# Reshaping a nanobody against a YceI-like protein

The target is a lipid/polyisoprenoid-binding YceI-like domain-containing protein from the Telluria group.

Target sequence: MVAGDSLVAITVRRGGPLARMGHDHVVATRQLEGFVDLDQGRTELRFRLDQLTVDEAALRKEAGLDTQPSLDAIDGTRRNMFSKVLQAQAHPWVLVRAAFEAGTKDRLRAEITLHGVTREYKVPLHLREEGATVLASGTFTVRQTDFGITPFAVFGGALAVKDELELRFAISARR

Starting nanobody, numbered sequentially rather than by an antibody scheme: QVQLVESGGGLVQPGRSLRLSCAASGYTLEDKDIAWYRQAPGKQRELVASIIPPFGEIYADSVKGRFTISRDNGKNTVYLQMNSLKPEDTAVYYCNVIDTNYWGQGTQVTVSS

Folding the sequences together gives this model.
């Protein structure tokens, strides 16, 4: 069973010629549902898009983001992300099914469903077993366009969110 | 039909304040990307301030700390509060829904002794 101290954090970076005028963002969830099956070497996880936090100060610091957006900007980012970019009313869940690659415990084959589209990624991880607890952590990149999502852009693309999303996970599960 | 109407311009002395309004009809401004631009005689139109939900409020360097963009959803109106006005702020001010052809007709701001 996935523990409540688990975290998925996603760093969203800005790009384009006017990038200095914008902000990077971190979105995160600790509200993960699912299981890890060590005997079969697989996991199934899900979380809701409406449970994502935006720009927690501690997570921004860990990601090296020096600025702190105002509360109004955070609220606006959350609404834009939820309604316009992710279309979360139609696709409220992110689903993950993953298994170890054959012959290793250092990499997962992960199927991620987001925005109604499923894509496969090879995800490196560090796995640690501590009694009844399994701790899995790692980072990897996905592209919004892999899921049929158009990254946000303004001023004809001169200020935009990068297609690449930097994911960090720290999953704790108990037998 | 979409219409944006700017108002609140006028002639003021340096150091004074004005508040510009951009009221929309036929279009809901809430959560939209809205900008104020200005154009002085003989100059190109320049971005002054914008309110862009993913990035918050963005200001030209020349107006930072003096101008504030805001939005009143109940009135479907975006504002530009202009404090500490300088002669260099003299221009026609336009509101725009960013990356669309929706523009107002402009309001004149003149800052002069």
């Amino acid at each position: 069973m996935v523990a409540g101290d688990s975290l998925v954090a996603i760093t969203v970076r800005r790009g384009g010629p006017l990038a200095r005028m914008g902000h990077d963002h971190v979105v995160a969830t600790r509200q993960l549902e699912g299981f890890v099956d060590l005997d079969q070497g697989r996991t199934e996880l899900r979380f809701r898009l409406d449970q994502l936090t935006v720009d927690e100060a501690a997570l921004r610091k860990e990601a090296g983001l020096d600025t702190q957006p105002s509360l109004d900007a955070i609220d606006g980012t959350r609404r834009n992300m939820f309604s316009k970019v992710l279309q979360a009313q139609a696709h409220p869940w992110v689903l993950v099914r993953a298994a170890f690659e054959a012959g290793t415990k250092d990499r997962l084959r992960a199927e991620i469903t987001l925005h109604g589209v499923t894509r496969e990624y090879k995800v490196p991880l560090h796995l640690r077993e501590e009694g009844a607890t399994v701790l899995a952590s790692g980072t990897f990149t996905v592209r919004q366009t892999d899921f049929g999502i158009t990254p946000f852009a303004v001023f004809g693309g001169a200020l935009a969110v990068k297609d690449e999303l930097e994911l960090r996970f720290a999953i704790s599960a108990r037998r | 039909q979409v219409q944006l109407v700017e108002s609140g311009g006028g002639l003021v002395q340096p150091g004074r304040s004005l508040r510009l309004s951009c009221a929309a009809s036929g279009y809901t401004l809430e959560d939209k990307d809205i900008a104020w631009y200005r154009q002085a005689p003989g100059k190109q139109r320049e971005l002054v301030a914008s309110i862009i939900p993913p990035f918050g409020e963005i200001y030209a360097d020349s107006v930072k700390g003096r101008f504030t963009i805001s939005r009143d959803n109940g009135k479907n109106t975006v504002y530009l509060q202009m404090n500490s006005l300088k002669p260099e702020d003299t221009a026609v001010y336009y509101c725009n829904v960013i990356d669309t052809n929706y523009w107002g007709q402009g309001t004149q701001v003149t800052v002069s002794s």

All structures here are modeled, and every effect on binding is an estimate that no experiment has tested.

## CDR1 and CDR2

The first mutant is D31F, in the binder's CDR1. The starting nanobody cannot be placed reliably on the target, so D31 has no known partners. D31F makes predicted binding weaker. The mutant's placement is also uncertain, leaving no contacts to explain why an aromatic ring fares worse than a small acid.

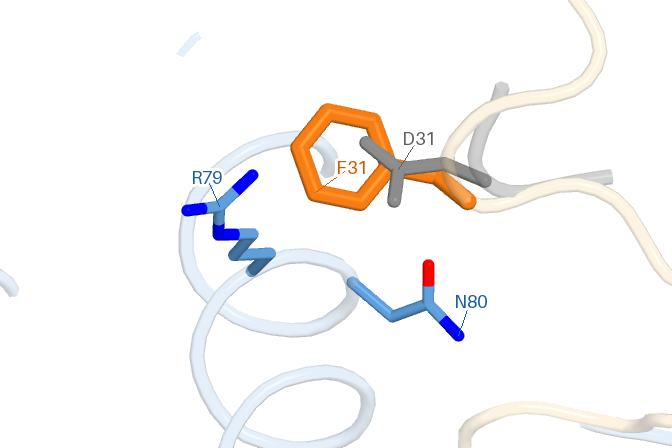
D31F with target R79 and N80, showing the old side chain in gray, the new one in orange and target residues in blue. In every panel, a dashed line is a polar contact in that particular model; the text follows the consensus of the predictions, so the two can differ.

Next, D31Y/P54N puts tyrosine at the same position and replaces a CDR2 proline whose contacts are also unknown. The affinity prediction shows no real departure from the parent sequence, the best design so far, which stays as it is. This mutant does settle into a defined position. Y31 rests against target G76 and R79, hydrogen bonds to R79 and makes a backbone hydrogen bond with N80. N54 lies against target F152, hydrogen bonds to N80 and makes a backbone hydrogen bond with H25. Plausible contacts alone evidently do not guarantee a gain.

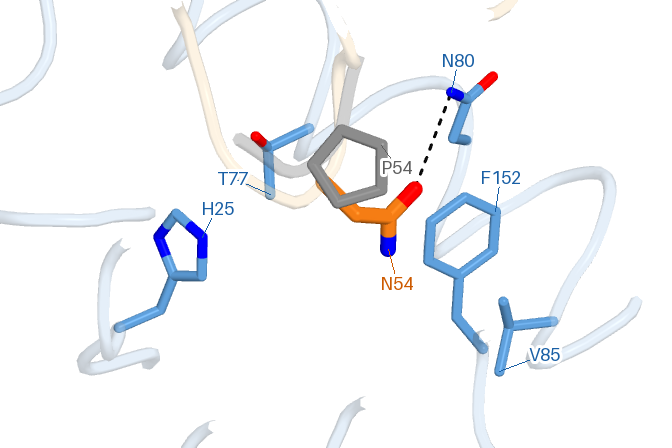
P54N with target H25, T77, N80, V85 and F152.

S50Y exchanges a small CDR2 serine, with no assignable contacts, for a large aromatic residue. Adding it to the binder is expected to weaken binding. No dependable complex emerges, so crowding by the ring is only a guess.

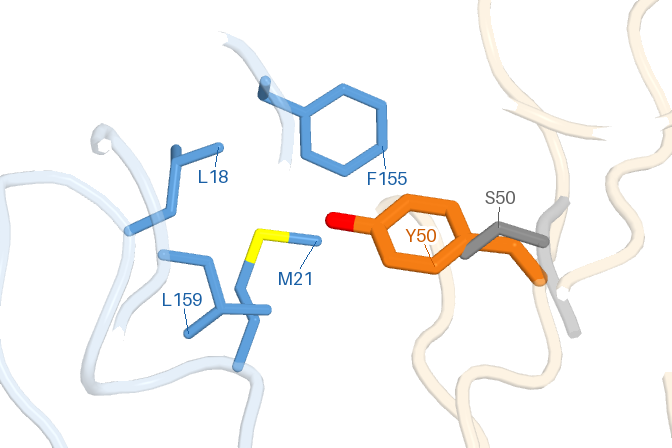
S50Y with target L18, M21, F155 and L159.

## CDR2 and CDR3

P54T/D99S replaces the rigid CDR2 proline and a CDR3 acid with small hydroxyl-bearing residues. What the originals touch is unresolved. The variant is predicted to engage the target less strongly than the parent sequence does. Its binding geometry is unclear, and the loss cannot be assigned to either change alone.

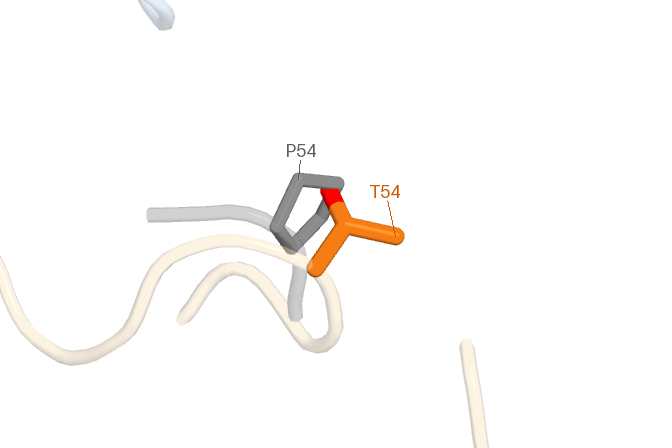
P54T, with the old binder laid onto the new pose and no target residue close enough to draw.

F55T trades a CDR2 phenylalanine, its partners likewise unknown, for a short, polar side chain. The change makes modeled binding weaker. There is no trustworthy interface to inspect, but one possibility is that the ring offers useful nonpolar surface that threonine cannot supply.

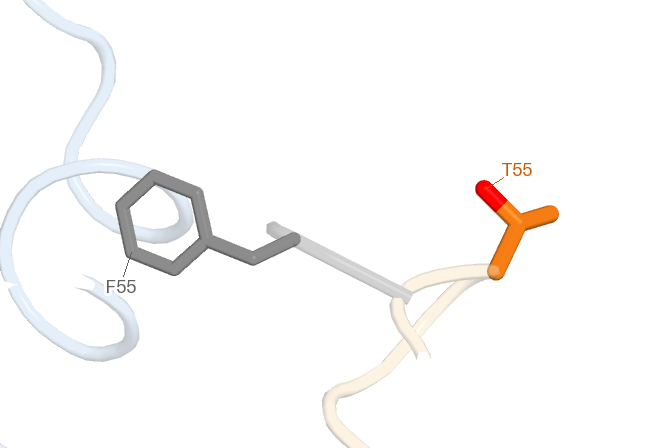
F55T, with the old binder overlaid on the new pose and no target residue in drawing range.

In CDR3, I98S turns a branched hydrophobic residue with no established contacts into a small polar one. Estimated affinity declines from that of the parent sequence. The model again cannot settle where the binder sits, so the loss of a hydrophobic contact is a tentative explanation.

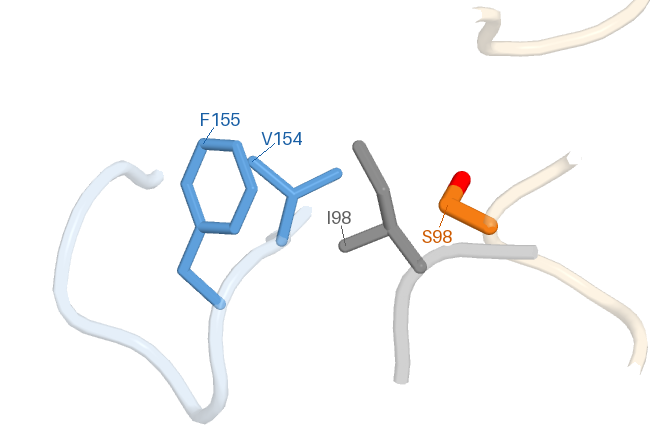
I98S with target V154 and F155.

S50D/I52G adds a negative charge to CDR2 and removes a nearby side chain entirely, at positions whose partners are undetermined. Together, these changes should loosen binding, according to the prediction. The mutant has no convincing placement. The charge, the missing isoleucine or glycine's flexibility could each be responsible.

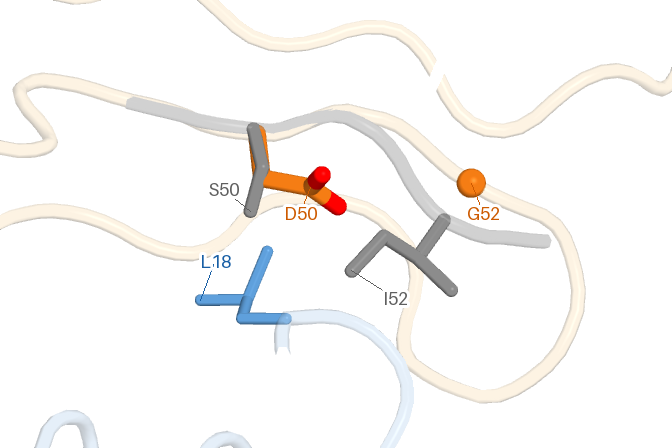
S50D/I52G with target L18, the old binder laid onto the new pose.

F55N returns to the CDR2 phenylalanine, still without mapped contacts, and substitutes an amide. This variant is computed to hold the target less strongly than the parent sequence does, and its orientation remains uncertain. Two different small polar residues have now fallen short here, suggesting that position 55 benefits from size, hydrophobicity or both.

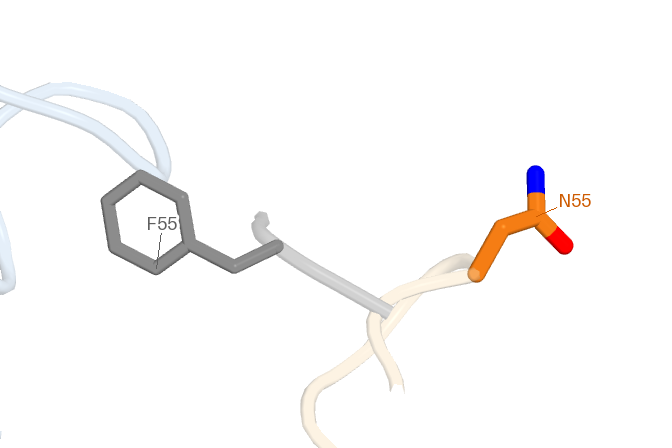
F55N, with the old binder superimposed on the new pose and no target residue near enough to show.

## Around target F152 and V154

D33S removes a negative charge from CDR1. The parent sequence is still the starting nanobody, so the aspartate's surroundings are unknown. D33S makes predicted binding stronger and is carried forward.

The binder now takes a defined position, with S33 just grazing target F152 and V154. Since serine contributes so little contact, the benefit probably comes from what it replaces. A carboxylate pressed against nonpolar side chains gives up water without gaining a charged partner, while a small neutral residue is easier to accommodate.

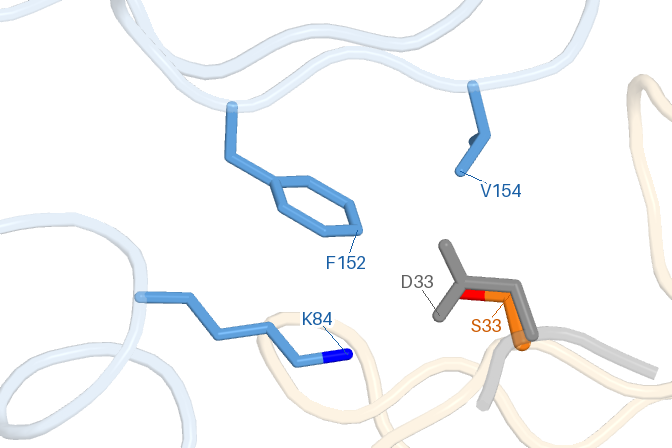
D33S with target K84, F152 and V154.

P54L/F55W changes two neighbors in CDR2. In the parent sequence, P54 touches target F152 and makes a backbone hydrogen bond with H25. F55 sits among target R14, G22, F152, L159, A160 and V161. The affinity prediction is a large improvement, and both changes join the parent sequence.

L54 keeps the proline's contacts and also reaches target T77 and N80. W55 keeps the phenylalanine's partners, adds target H23 and V154, and hydrogen bonds to the H23 backbone. Next door, binder P53 gives up a backbone hydrogen bond to target T77 and comes to rest against F152. Tryptophan plausibly suits this largely nonpolar site because it offers a broader ring along with a hydrogen bond donor. That would fit the losses with threonine and asparagine, but leucine adds packing too, so the credit belongs to the pair.

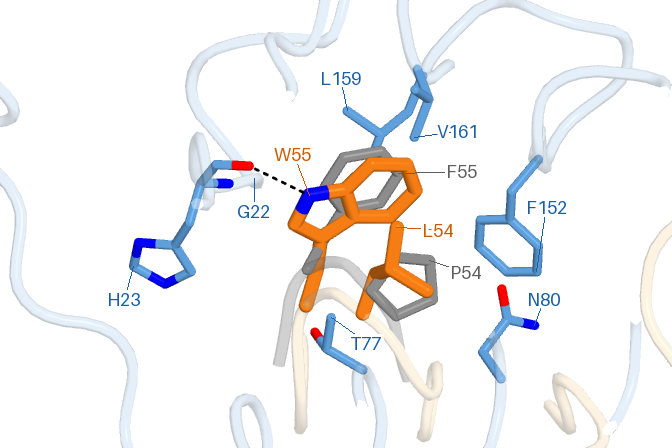
P54L/F55W with target G22, H23, T77, N80, F152, L159 and V161.

S33N enlarges the serine that skims target F152 and V154. Adding it to the binder is expected to make binding weaker, so serine stays. N33 presses more fully against both target residues, and CDR2 shifts its contacts. Binder P53 regains its backbone hydrogen bond to target T77 but leaves F152, while binder L54 gains packing against target H25 and loses it against N80. A likely reading is that a polar amide matches this hydrophobic surface poorly and disturbs the neighboring loop.

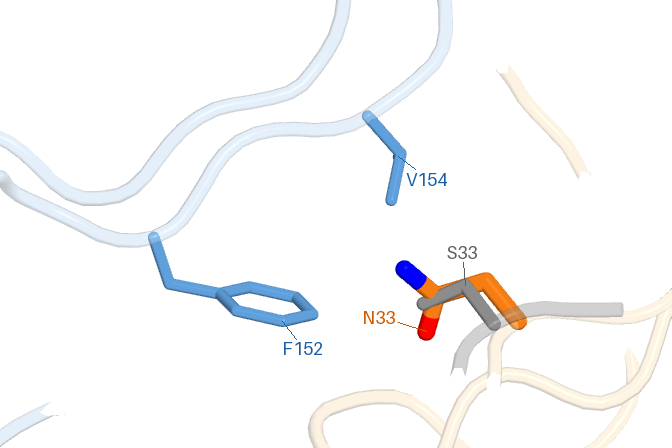
S33N with target F152 and V154.

## Along the target's D72 to R79 helix

E30I replaces a CDR1 glutamate that only brushes target R79. The variant is predicted to engage the target about as strongly as the parent sequence does, and it is not kept. I30 finds no lasting contact, which suggests a peripheral position where extra hydrophobic surface has nothing to cover.

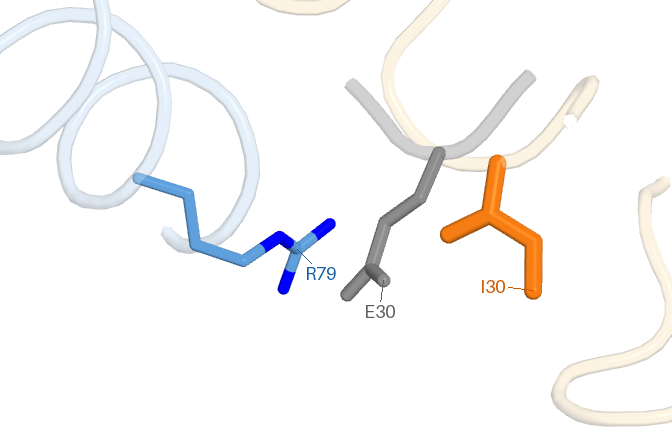
E30I with target R79.

S33L/G56P alters two small residues with only glancing contacts: S33 with target F152 and V154, and CDR2's G56 with target A73. The pair makes computed binding much weaker. The binder can no longer be positioned reliably. Leucine may be too large for position 33, in keeping with the asparagine result, or proline may forbid a backbone shape that glycine allows. This mutant cannot separate the two.

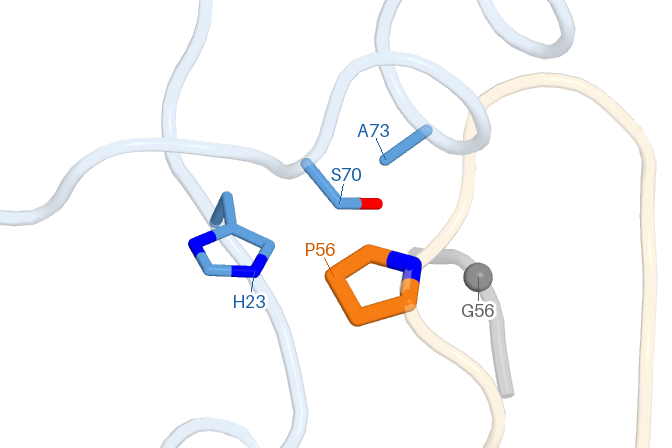
G56P with target H23, S70 and A73, the variant laid onto the earlier design's pose.

D31N/I98F changes both CDR1 and CDR3. D31 lies against target R79 and forms a salt bridge with it, while I98 rests on target V154 and F155. Predicted affinity falls far below that of the parent sequence, and the defined binding arrangement disappears. Asparagine cannot reproduce the charge pair, and phenylalanine may not fit where isoleucine does. Either could matter, although the neutral outcome of D31Y/P54N in the starting nanobody cautions against calling the acid indispensable.

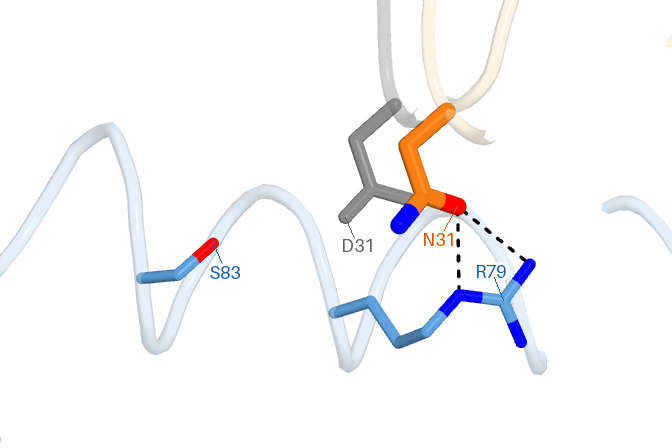
D31N with target R79 and S83.

E57K reverses the charge of a CDR2 glutamate that sits close to target D72, another acid. In the model, adding E57K should make binding tighter, and the change is kept. K57 makes only faint contact with target D72, so the gain probably reflects relief of repulsion, perhaps with some longer-range attraction, rather than a firm salt bridge.

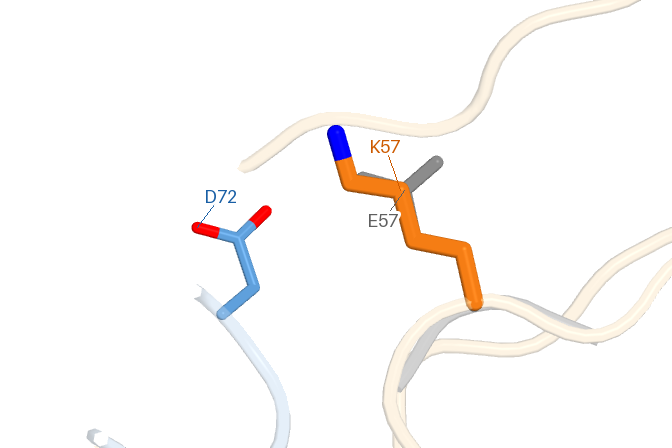
E57K with target D72.

## The interface as a whole

The best design overall carries D33S/P54L/F55W/E57K. It is predicted to bind far better than the starting nanobody, with moderate confidence in the modeled interface.

Final sequence: QVQLVESGGGLVQPGRSLRLSCAASGYTLEDKSIAWYRQAPGKQRELVASIIPLWGKIYADSVKGRFTISRDNGKNTVYLQMNSLKPEDTAVYYCNVIDTNYWGQGTQVTVSS

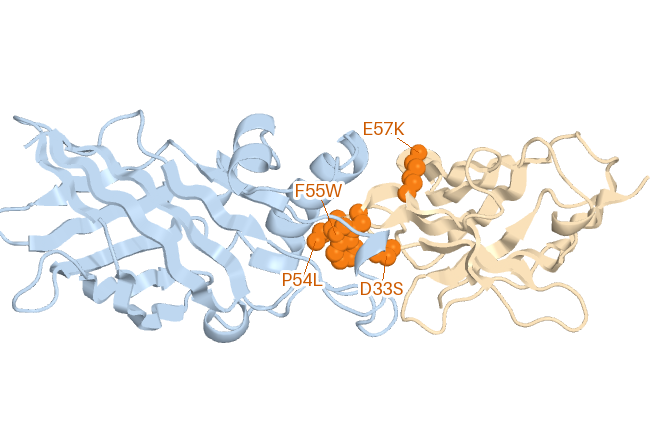
The whole final complex, with the target pale blue, the binder pale orange and side chains that differ from the start as orange spheres.

The predictions favor a binder that covers the target's hydrophobic F152, V154 and F155, with CDR2 doing much of the work. The preferred combination is leucine at 54 and a large aromatic residue, tryptophan, at 55, pairing nonpolar packing with hydrogen bonds to target H25 and H23. Binder I52, P53 and framework L47 help cover the patch, and I58 meets target M21. From CDR3, I98 and D99 lie against target V154 and F155, with D99 hydrogen bonding to the backbone of F155 and G156.

Along the helix, the predictions favor compatible charges: aspartate at binder position 31 facing target R79, and lysine rather than an acid at 57 near target D72. Binder E30 also forms a salt bridge with R79 in the final model, though replacing it earlier makes little difference. Binder K32 remains near target K84, a possible repulsion that no mutant tests.

At binder position 33, the models prefer small, neutral serine to aspartate or asparagine. They disfavor small polar residues at 55 and 98, tyrosine at 50 and phenylalanine at 31. The combinations most clearly to avoid are S33L/G56P, which adds bulk and rigidity at small residues, and D31N/I98F, which alters a salt bridge and a hydrophobic contact at once.